# Nanobody replacements against a DUF771 domain-containing protein

The target is a DUF771 domain-containing protein from Lactobacillaceae.

Target sequence: MDMMKLVEYSTEFSFTELVKKIVRDEIKKEKSNQFEQALGETWTLDEFRKNCCFNKDREWVKLFIFAQFKDEIELGKPGGWLKPSKGKGSPYGVYAVEARKWMQANRNRIDWNAKLPRG

Starting nanobody, numbered sequentially rather than by an antibody scheme: EVQLVESGGGLVQPGGSLTLSCAASGSTSGIVRMAWYRQAPGKKRELVAGINNDGSTSYMDSVKGRFTISRDNAKNSVYLQMNSLRAEDTAVYYCAAITREDDRYTIYWGQGTLVTVSS

Computed backbone of the complex, before any changes:
Amino acid sequence: MDMMKLVEYSTEFSFTELVKKIVRDEIKKEKSNQFEQALGETWTLDEFRKNCCFNKDREWVKLFIFAQFKDEIELGKPGGWLKPSKGKGSPYGVYAVEARKWMQANRNRIDWNAKLPRG
Amino acid sequence: EVQLVESGGGLVQPGGSLTLSCAASGSTSGIVRMAWYRQAPGKKRELVAGINNDGSTSYMDSVKGRFTISRDNAKNSVYLQMNSLRAEDTAVYYCAAITREDDRYTIYWGQGTLVTVSS
């Protein structure tokens, strides 16, 4: 901010906006740190199937949960909890706390009677 | 790549009927499933109905008995017959084609067709 403009405006007003920004930035940083800590426990695909999916087949979960909801659940999205597999040496990783919350809130969006396609 | 073109959306009164159509083109030999999803304003996208390459079908609970999904394999097309429409069926309806490659499922989406159920 230009020093001349700062003098022309109320010092209390300009100082208040600066303090608000500092507080806002610290709150954002604190929320980030708490979110990372809350993601702690991880599950394998098999643990996720057992805990949240009535032990549905691995392929069933890949299609009707992981692929179907990819844009909501993969890491990088708000509230994401799924680290996708990149092949044989890179298995799925599931952040258990967020995955359980998501499954509890979204169970009615999943067709539990859907049949896996052949092939 | 798979391209999908939906049609058949429109304005209809409660209790009325509509038929949605979706034609797939491109690399269609890998399609193992086609499905209809919908997304109402301010809501999350949800699976409405699906049909696998073996003809098996599934439906979300709120549309069972009112909606029928069908497929014409010769035309690579899927249809959704919607009867007894209600205001809560108002949404953009999206066609989806699911392919399987290298043990991964990929979902291709159409651009959507609007269905409005209103007096």

All structures and binding changes described here are computed predictions, not laboratory measurements.

Step 1. The binder receives Y59K in the framework and R100A and Y105M in CDR3. Beforehand, Y59 grazes target D111, R100 forms a salt bridge with target E59, and Y105 lies against target K62 and L63. Compared with the reference (the best design so far, here the starting nanobody), the variant shows a large loss of predicted affinity and is dropped. It cannot be placed reliably on the target. Losing a charge pair and an aromatic contact together is a plausible cause, though no replacement is isolated.

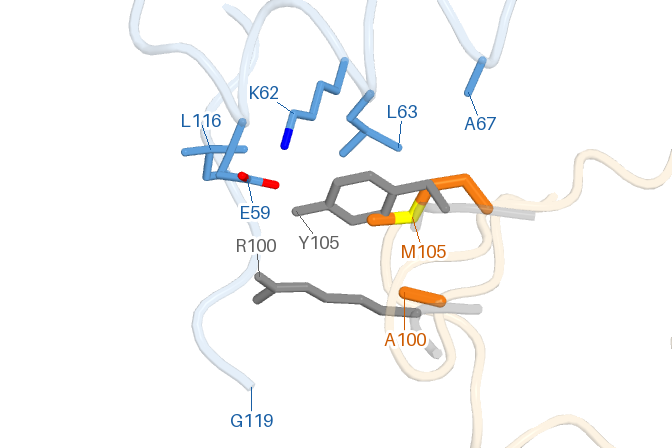
Y105M and R100A near target E59, K62 and L63, with old side chains in gray, new ones in orange and target residues in blue. The close-ups each come from a single predicted structure, whose polar contacts are dashed; the text goes by what most predictions agree on, which may be fewer bonds.

Step 2. Y59F removes the hydroxyl from the framework tyrosine that grazes target D111. The predicted verdict is essentially unchanged binding, and the reference stays. F59 makes the same marginal contact, while binder R33 gains packing against target P117. The hydroxyl appears to contribute little.

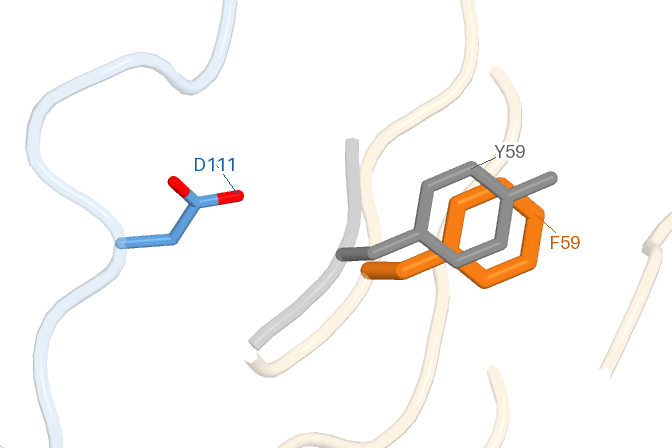
Y59F beside target D111.

Step 3. I98W, R100Y and I107L all fall in CDR3, where I98 rests on target L63, R100 pairs with target E59, and I107 contacts target A67. Here the computed call is that binding is down, so none is kept. W98 still meets L63, Y100 offers E59 a hydrogen bond in place of the salt bridge, and L107 hardly reaches A67. The lost charge may matter, but its effect cannot be separated from the two changes in shape.

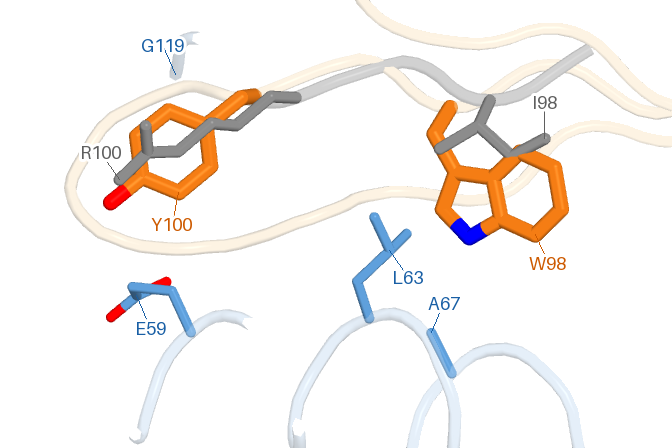
R100Y and I98W with target E59, L63 and A67.

Step 4. I98F puts an aromatic ring at the CDR3 position that rests on target L63. Predicted binding is likely better than that of the reference, and this variant becomes the new reference. F98 has the same partner, so the contacts alone do not explain the gain. A broader nonpolar side chain may cover this part of the target helix more fully, although the still larger tryptophan belonged to an unfavorable combination in step 3.

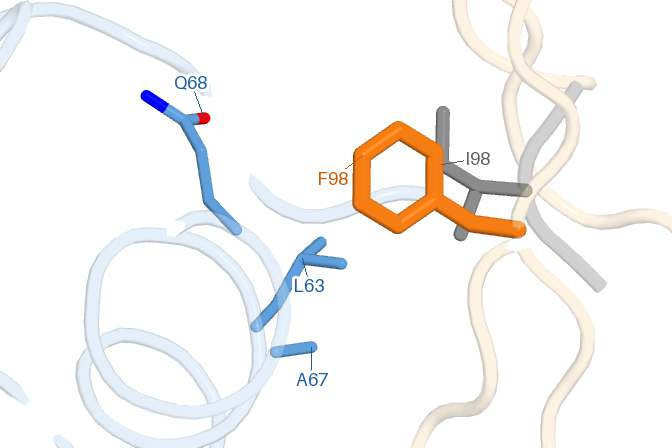
I98F with target L63, A67 and Q68.

Step 5. V32F enlarges a CDR1 residue that sits against target P117. Under this replacement, modelled affinity moves sharply downward, and V32 stays. F32 reaches target L63, L116 and P117, but the binder shifts. Binder R33 gains a salt bridge to target D111 and packing with A114, and binder L47 also meets D111. Meanwhile, binder R100 loses its salt bridge to target E59, N52 its packing with target P117, and N53 its hydrogen bond to the target R118 backbone. The ring seems to fit only by displacing more useful interactions.

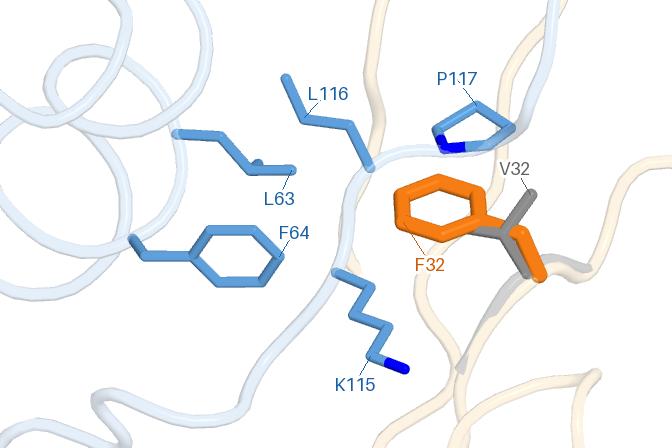
V32F with target L63, L116 and P117, the old binder laid onto the new pose.

Step 6. N52H and S56A in CDR2 accompany Y105H in CDR3. In the reference, N52 hydrogen-bonds to the backbone of target K115 and leans on P117, S56 skims target K115, and Y105 hydrogen-bonds to target E59 while covering K62 and L63. The set is predicted to yield a much looser binder and is discarded. Both histidines preserve those hydrogen bonds, but H52 now packs against target A114 and K115, and A56 stays marginal. The pose moves, and despite new contacts elsewhere, binder N53 and D103 lose hydrogen bonds to target R118 and K62, respectively. This displacement may account for the loss.

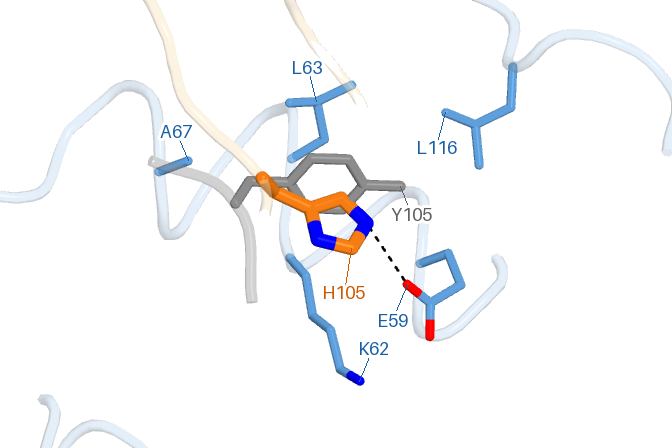
Y105H with target E59, K62 and L63.

Step 7. R33F, N53R and D103W alter one residue in each CDR. R33 lies against target F64, N53 bonds to the target R118 backbone, and D103 has a backbone hydrogen bond with target K62. Relative to the reference, the variant shows a steep loss of computed affinity and is not retained. No dependable pose emerges, so the reason is uncertain. An arginine near target R118 could be repelled, and tryptophan needs far more room than aspartate.

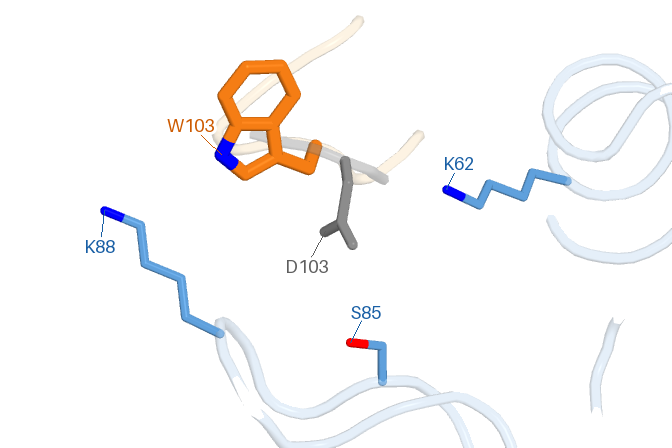
D103W near target K62, S85 and K88, the variant laid onto the earlier design's pose.

Step 8. V32M in CDR1 joins N52W and D54Q in CDR2. V32 and N52 both contact target P117, N52 also bonds to the target K115 backbone, and D54 rests against target R118. The modelled verdict is greatly reduced binding, leaving the reference in place. M32 has no stable contact, Q54 only brushes P117, and W52 spreads over target L63, L116 and P117 without the backbone bond. Binder N53 and D103 lose their hydrogen bonds too, and binder R104 approaches the like-charged target K70. Added nonpolar bulk apparently does not compensate for the lost polar contacts.

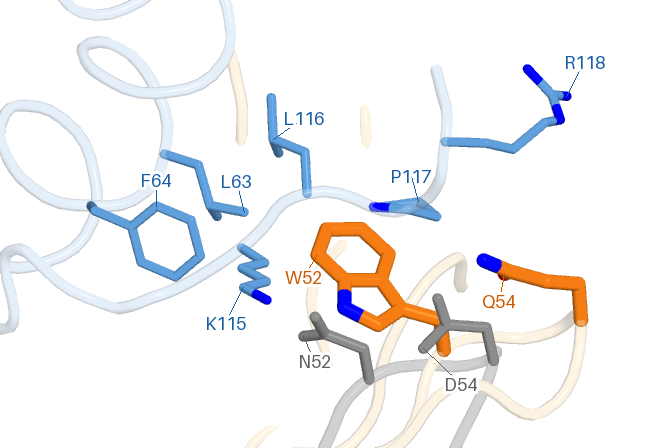
N52W and D54Q with target L63 and K115 through R118.

Step 9. S56D places a negative charge at the CDR2 position that skims target K115. The call is that predicted binding is about flat, so the replacement is not adopted. D56 packs against the lysine but forms no salt bridge, which may be why the complementary charge brings no clear benefit.

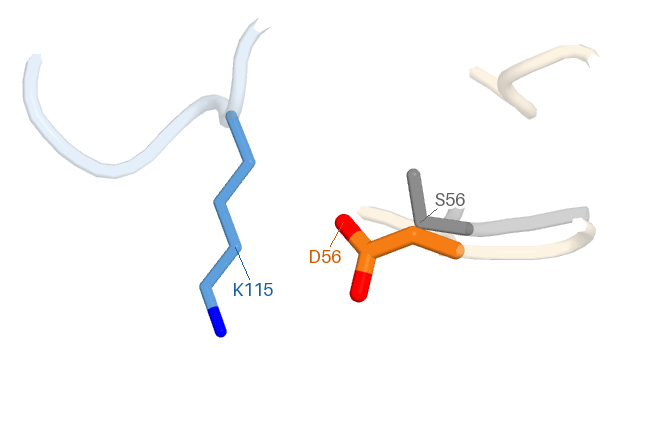
S56D beside target K115.

Step 10. Y59L exchanges the framework ring that grazes target D111 for a smaller aliphatic side chain. Binding is expected to be better than that of the reference, and Y59L is carried forward with I98F. L59 has no persistent target contact, but its neighbor M60 now packs against target D111. The benefit is probably indirect: leucine may let this stretch settle in a way that the aromatic tyrosine and phenylalanine do not.

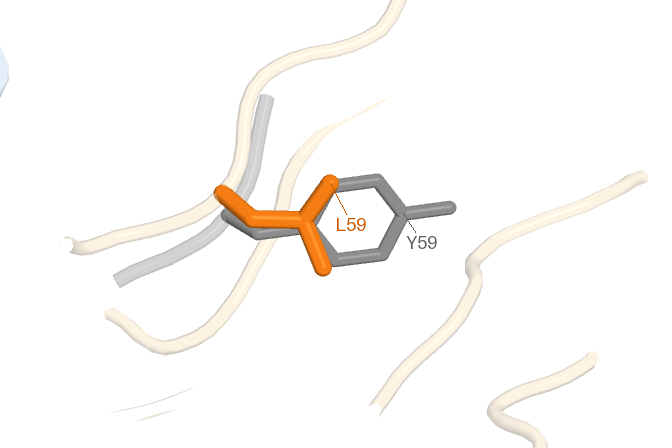
Y59L, with no target residue close enough to be drawn.

Step 11. R33T in CDR1 comes with D103G and Y105D in CDR3. R33 contacts target F64, D103 now only brushes target K62 and Y92, and Y105 engages target E59, K62 and L63. With these replacements, predicted affinity moves far downward, and the reference stands. The variant has no reliable pose from which to read contacts. Y105D removes a ring and would put an acid near target E59, a plausible penalty, though the shorter T33 and flexible G103 may also contribute.

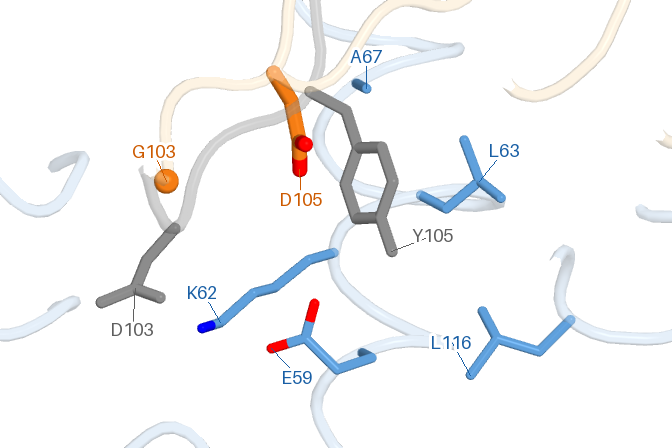
Y105D and D103G near target E59, K62 and L63, the variant laid onto the earlier design's pose.

Step 12. N52Q, N53L and S56D all lie in CDR2. N52 bonds to the target K115 backbone and contacts P117, N53 packs against target R118 and bonds to its backbone, and S56 skims target K115. Together they yield a far looser binder in the prediction and are set aside. Q52 preserves the asparagine's contacts and D56 barely reaches K115, while L53 loses steady contact altogether. A leucine side chain cannot hydrogen-bond, making N53L a reasonable suspect, though it is not tested alone.

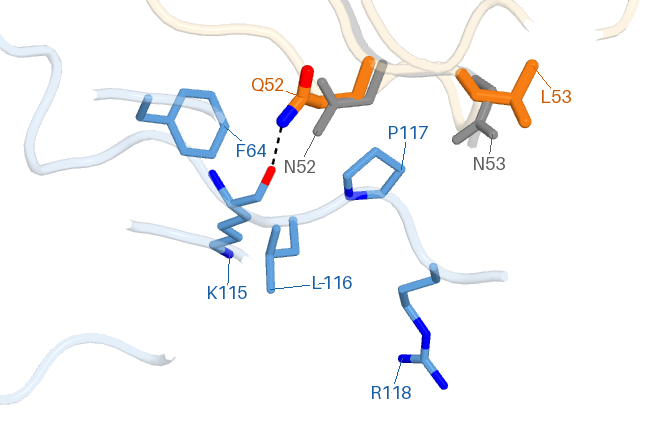
N52Q and N53L with target K115, P117 and R118.

Step 13. I31L and R33Y in CDR1 are combined with I107A in CDR3. I31 has no steady partner, R33 lies against target F64, and I107 contacts target A67 and Q68. Compared with the reference, the variant shows no clear change in expected affinity and is not carried forward. L31 remains uninvolved, and Y33 covers target L63 and F64. A107 only grazes A67, but binder F98 gains A67 and Q68, while binder N53 loses its packing with target R118. Gains and losses may roughly cancel.

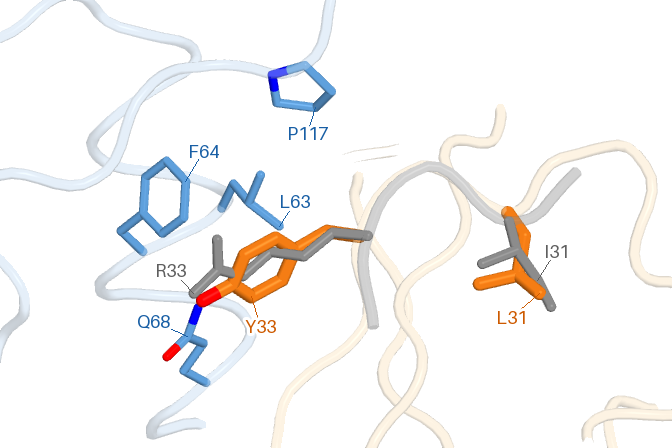
R33Y and I31L with target L63, F64, Q68 and P117.

Step 14. Y105V shortens the CDR3 residue that hydrogen-bonds to target E59 and lies across K62 and L63. The computed verdict is reduced binding, so Y105 remains. V105 contacts target A67 instead, and among other changes binder R100 loses its salt bridge to target E59. The tyrosine probably both supplies contacts and helps position the loop, which a short, nonpolar side chain does poorly.

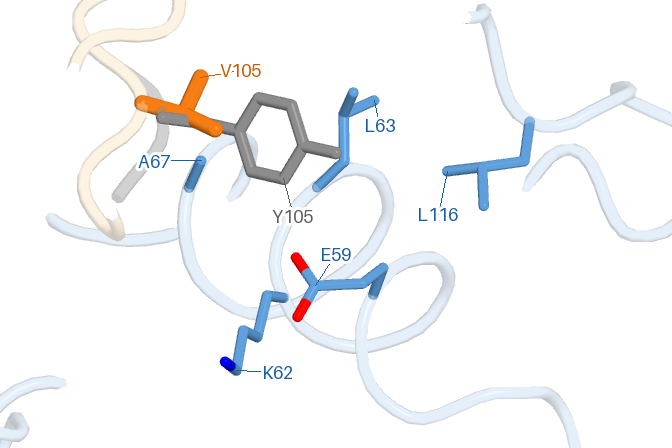
Y105V with target E59, K62, L63 and A67.

Step 15. N53F replaces the CDR2 asparagine that rests on target R118 and bonds to its backbone. Here the prediction is that binding is down, and N53 stays. F53 packs against target P117, with no hydrogen bond. This stretch of target backbone seems to prefer a small polar partner, consistent with the sets containing leucine or the much longer arginine here.

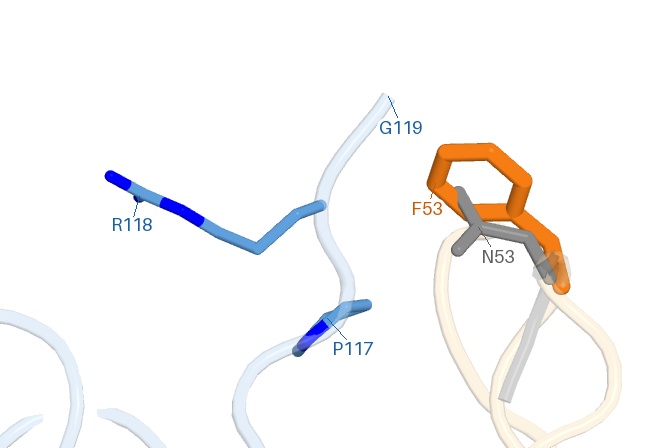
N53F with target P117, R118 and G119.

Step 16. R104K keeps the positive charge of a CDR3 residue that hydrogen-bonds to the backbone of target S85. Modelled binding is likely equal to that of the reference, which is retained. K104 makes the same bond, suggesting that either basic side chain can serve as the donor.

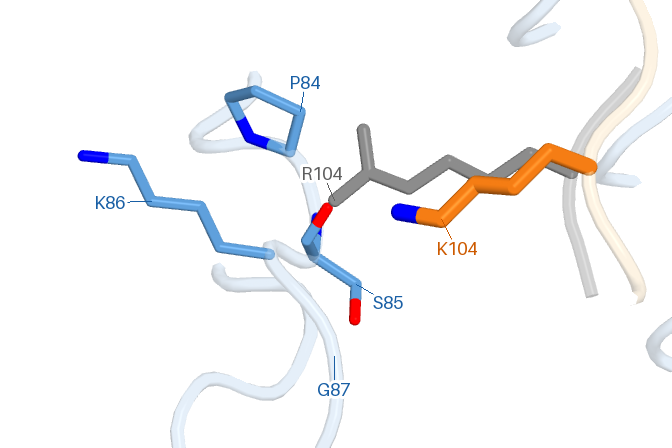
R104K beside target P84, S85, K86 and G87.

Step 17. S56D in CDR2 is combined with R104D and I107A in CDR3. S56 skims target K115, R104 bonds to the target S85 backbone, and I107 contacts target A67 and Q68. Under this set, predicted affinity moves upward, and all three replacements enter the reference. D56 now packs against K115 and forms a salt bridge with it, D104 hydrogen-bonds to target Y92, and binder F98 takes up A67 and Q68 as A107 recedes. The acids may suit these lysine-bearing target loops. No single replacement can be credited: S56D alone was neutral on an earlier reference, I107A appeared in a neutral set, and R104D is never isolated.

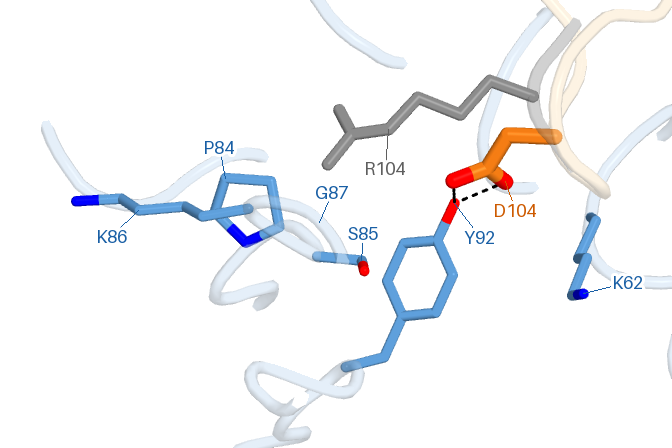
R104D with target K62, S85, K86 and Y92.

The best design overall carries S56D, Y59L, I98F, R104D and I107A. It is predicted to bind far better than the starting nanobody, and its interface is modelled with confidence.

Final sequence: EVQLVESGGGLVQPGGSLTLSCAASGSTSGIVRMAWYRQAPGKKRELVAGINNDGDTSLMDSVKGRFTISRDNAKNSVYLQMNSLRAEDTAVYYCAAFTREDDDYTAYWGQGTLVTVSS

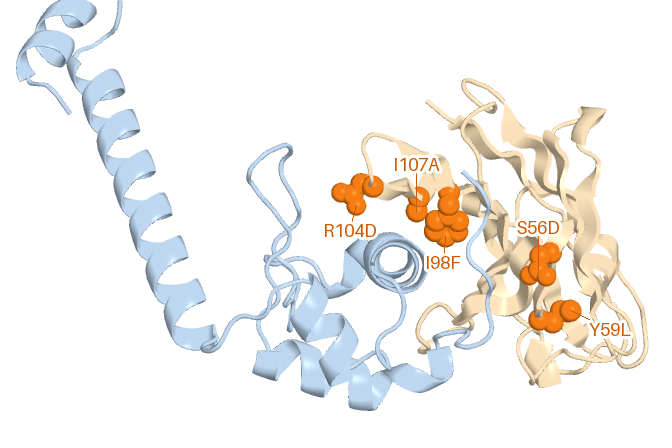
The whole final complex, with the target in pale blue, the binder in pale orange and side chains that differ from the start as orange spheres.

The predictions favor a binder that holds both the target's helical surface from E59 to Q68 and its C-terminal loop from D111 to R118. On the helix, they favor phenylalanine at binder position 98, covering target L63, A67 and Q68, and tyrosine at 105, combining ring packing with a hydrogen bond to target E59. Binder R100 supplies a positive partner for E59, although it is never replaced alone. Alanine suffices at binder position 107 alongside F98. Against target F64, binder position 33 accommodates arginine or, in one combination, tyrosine.

Along the C-terminal loop, the predictions favor a compact V32 against target P117 and small polar side chains in CDR2. Binder N52 and N53 hydrogen-bond to the target backbone, D54 rests on target R118, and S58 bonds to target D111. Acids at binder positions 56 and 104, facing target K115 and Y92, are favored as part of a set. In the framework, leucine at 59 appears to help indirectly, while Y37 bonds to target Q68 and R45 to target D71 and R109, two positions whose importance is untested.

The predictions disfavor a bulky ring at binder position 32, a nonpolar residue at 53 and loss of the tyrosine at 105. Every set that replaces N52 or R100 also fares worse. Extra packing is generally a poor trade on this target when it costs the hydrogen bonds to the C-terminal backbone or the salt bridge to target E59.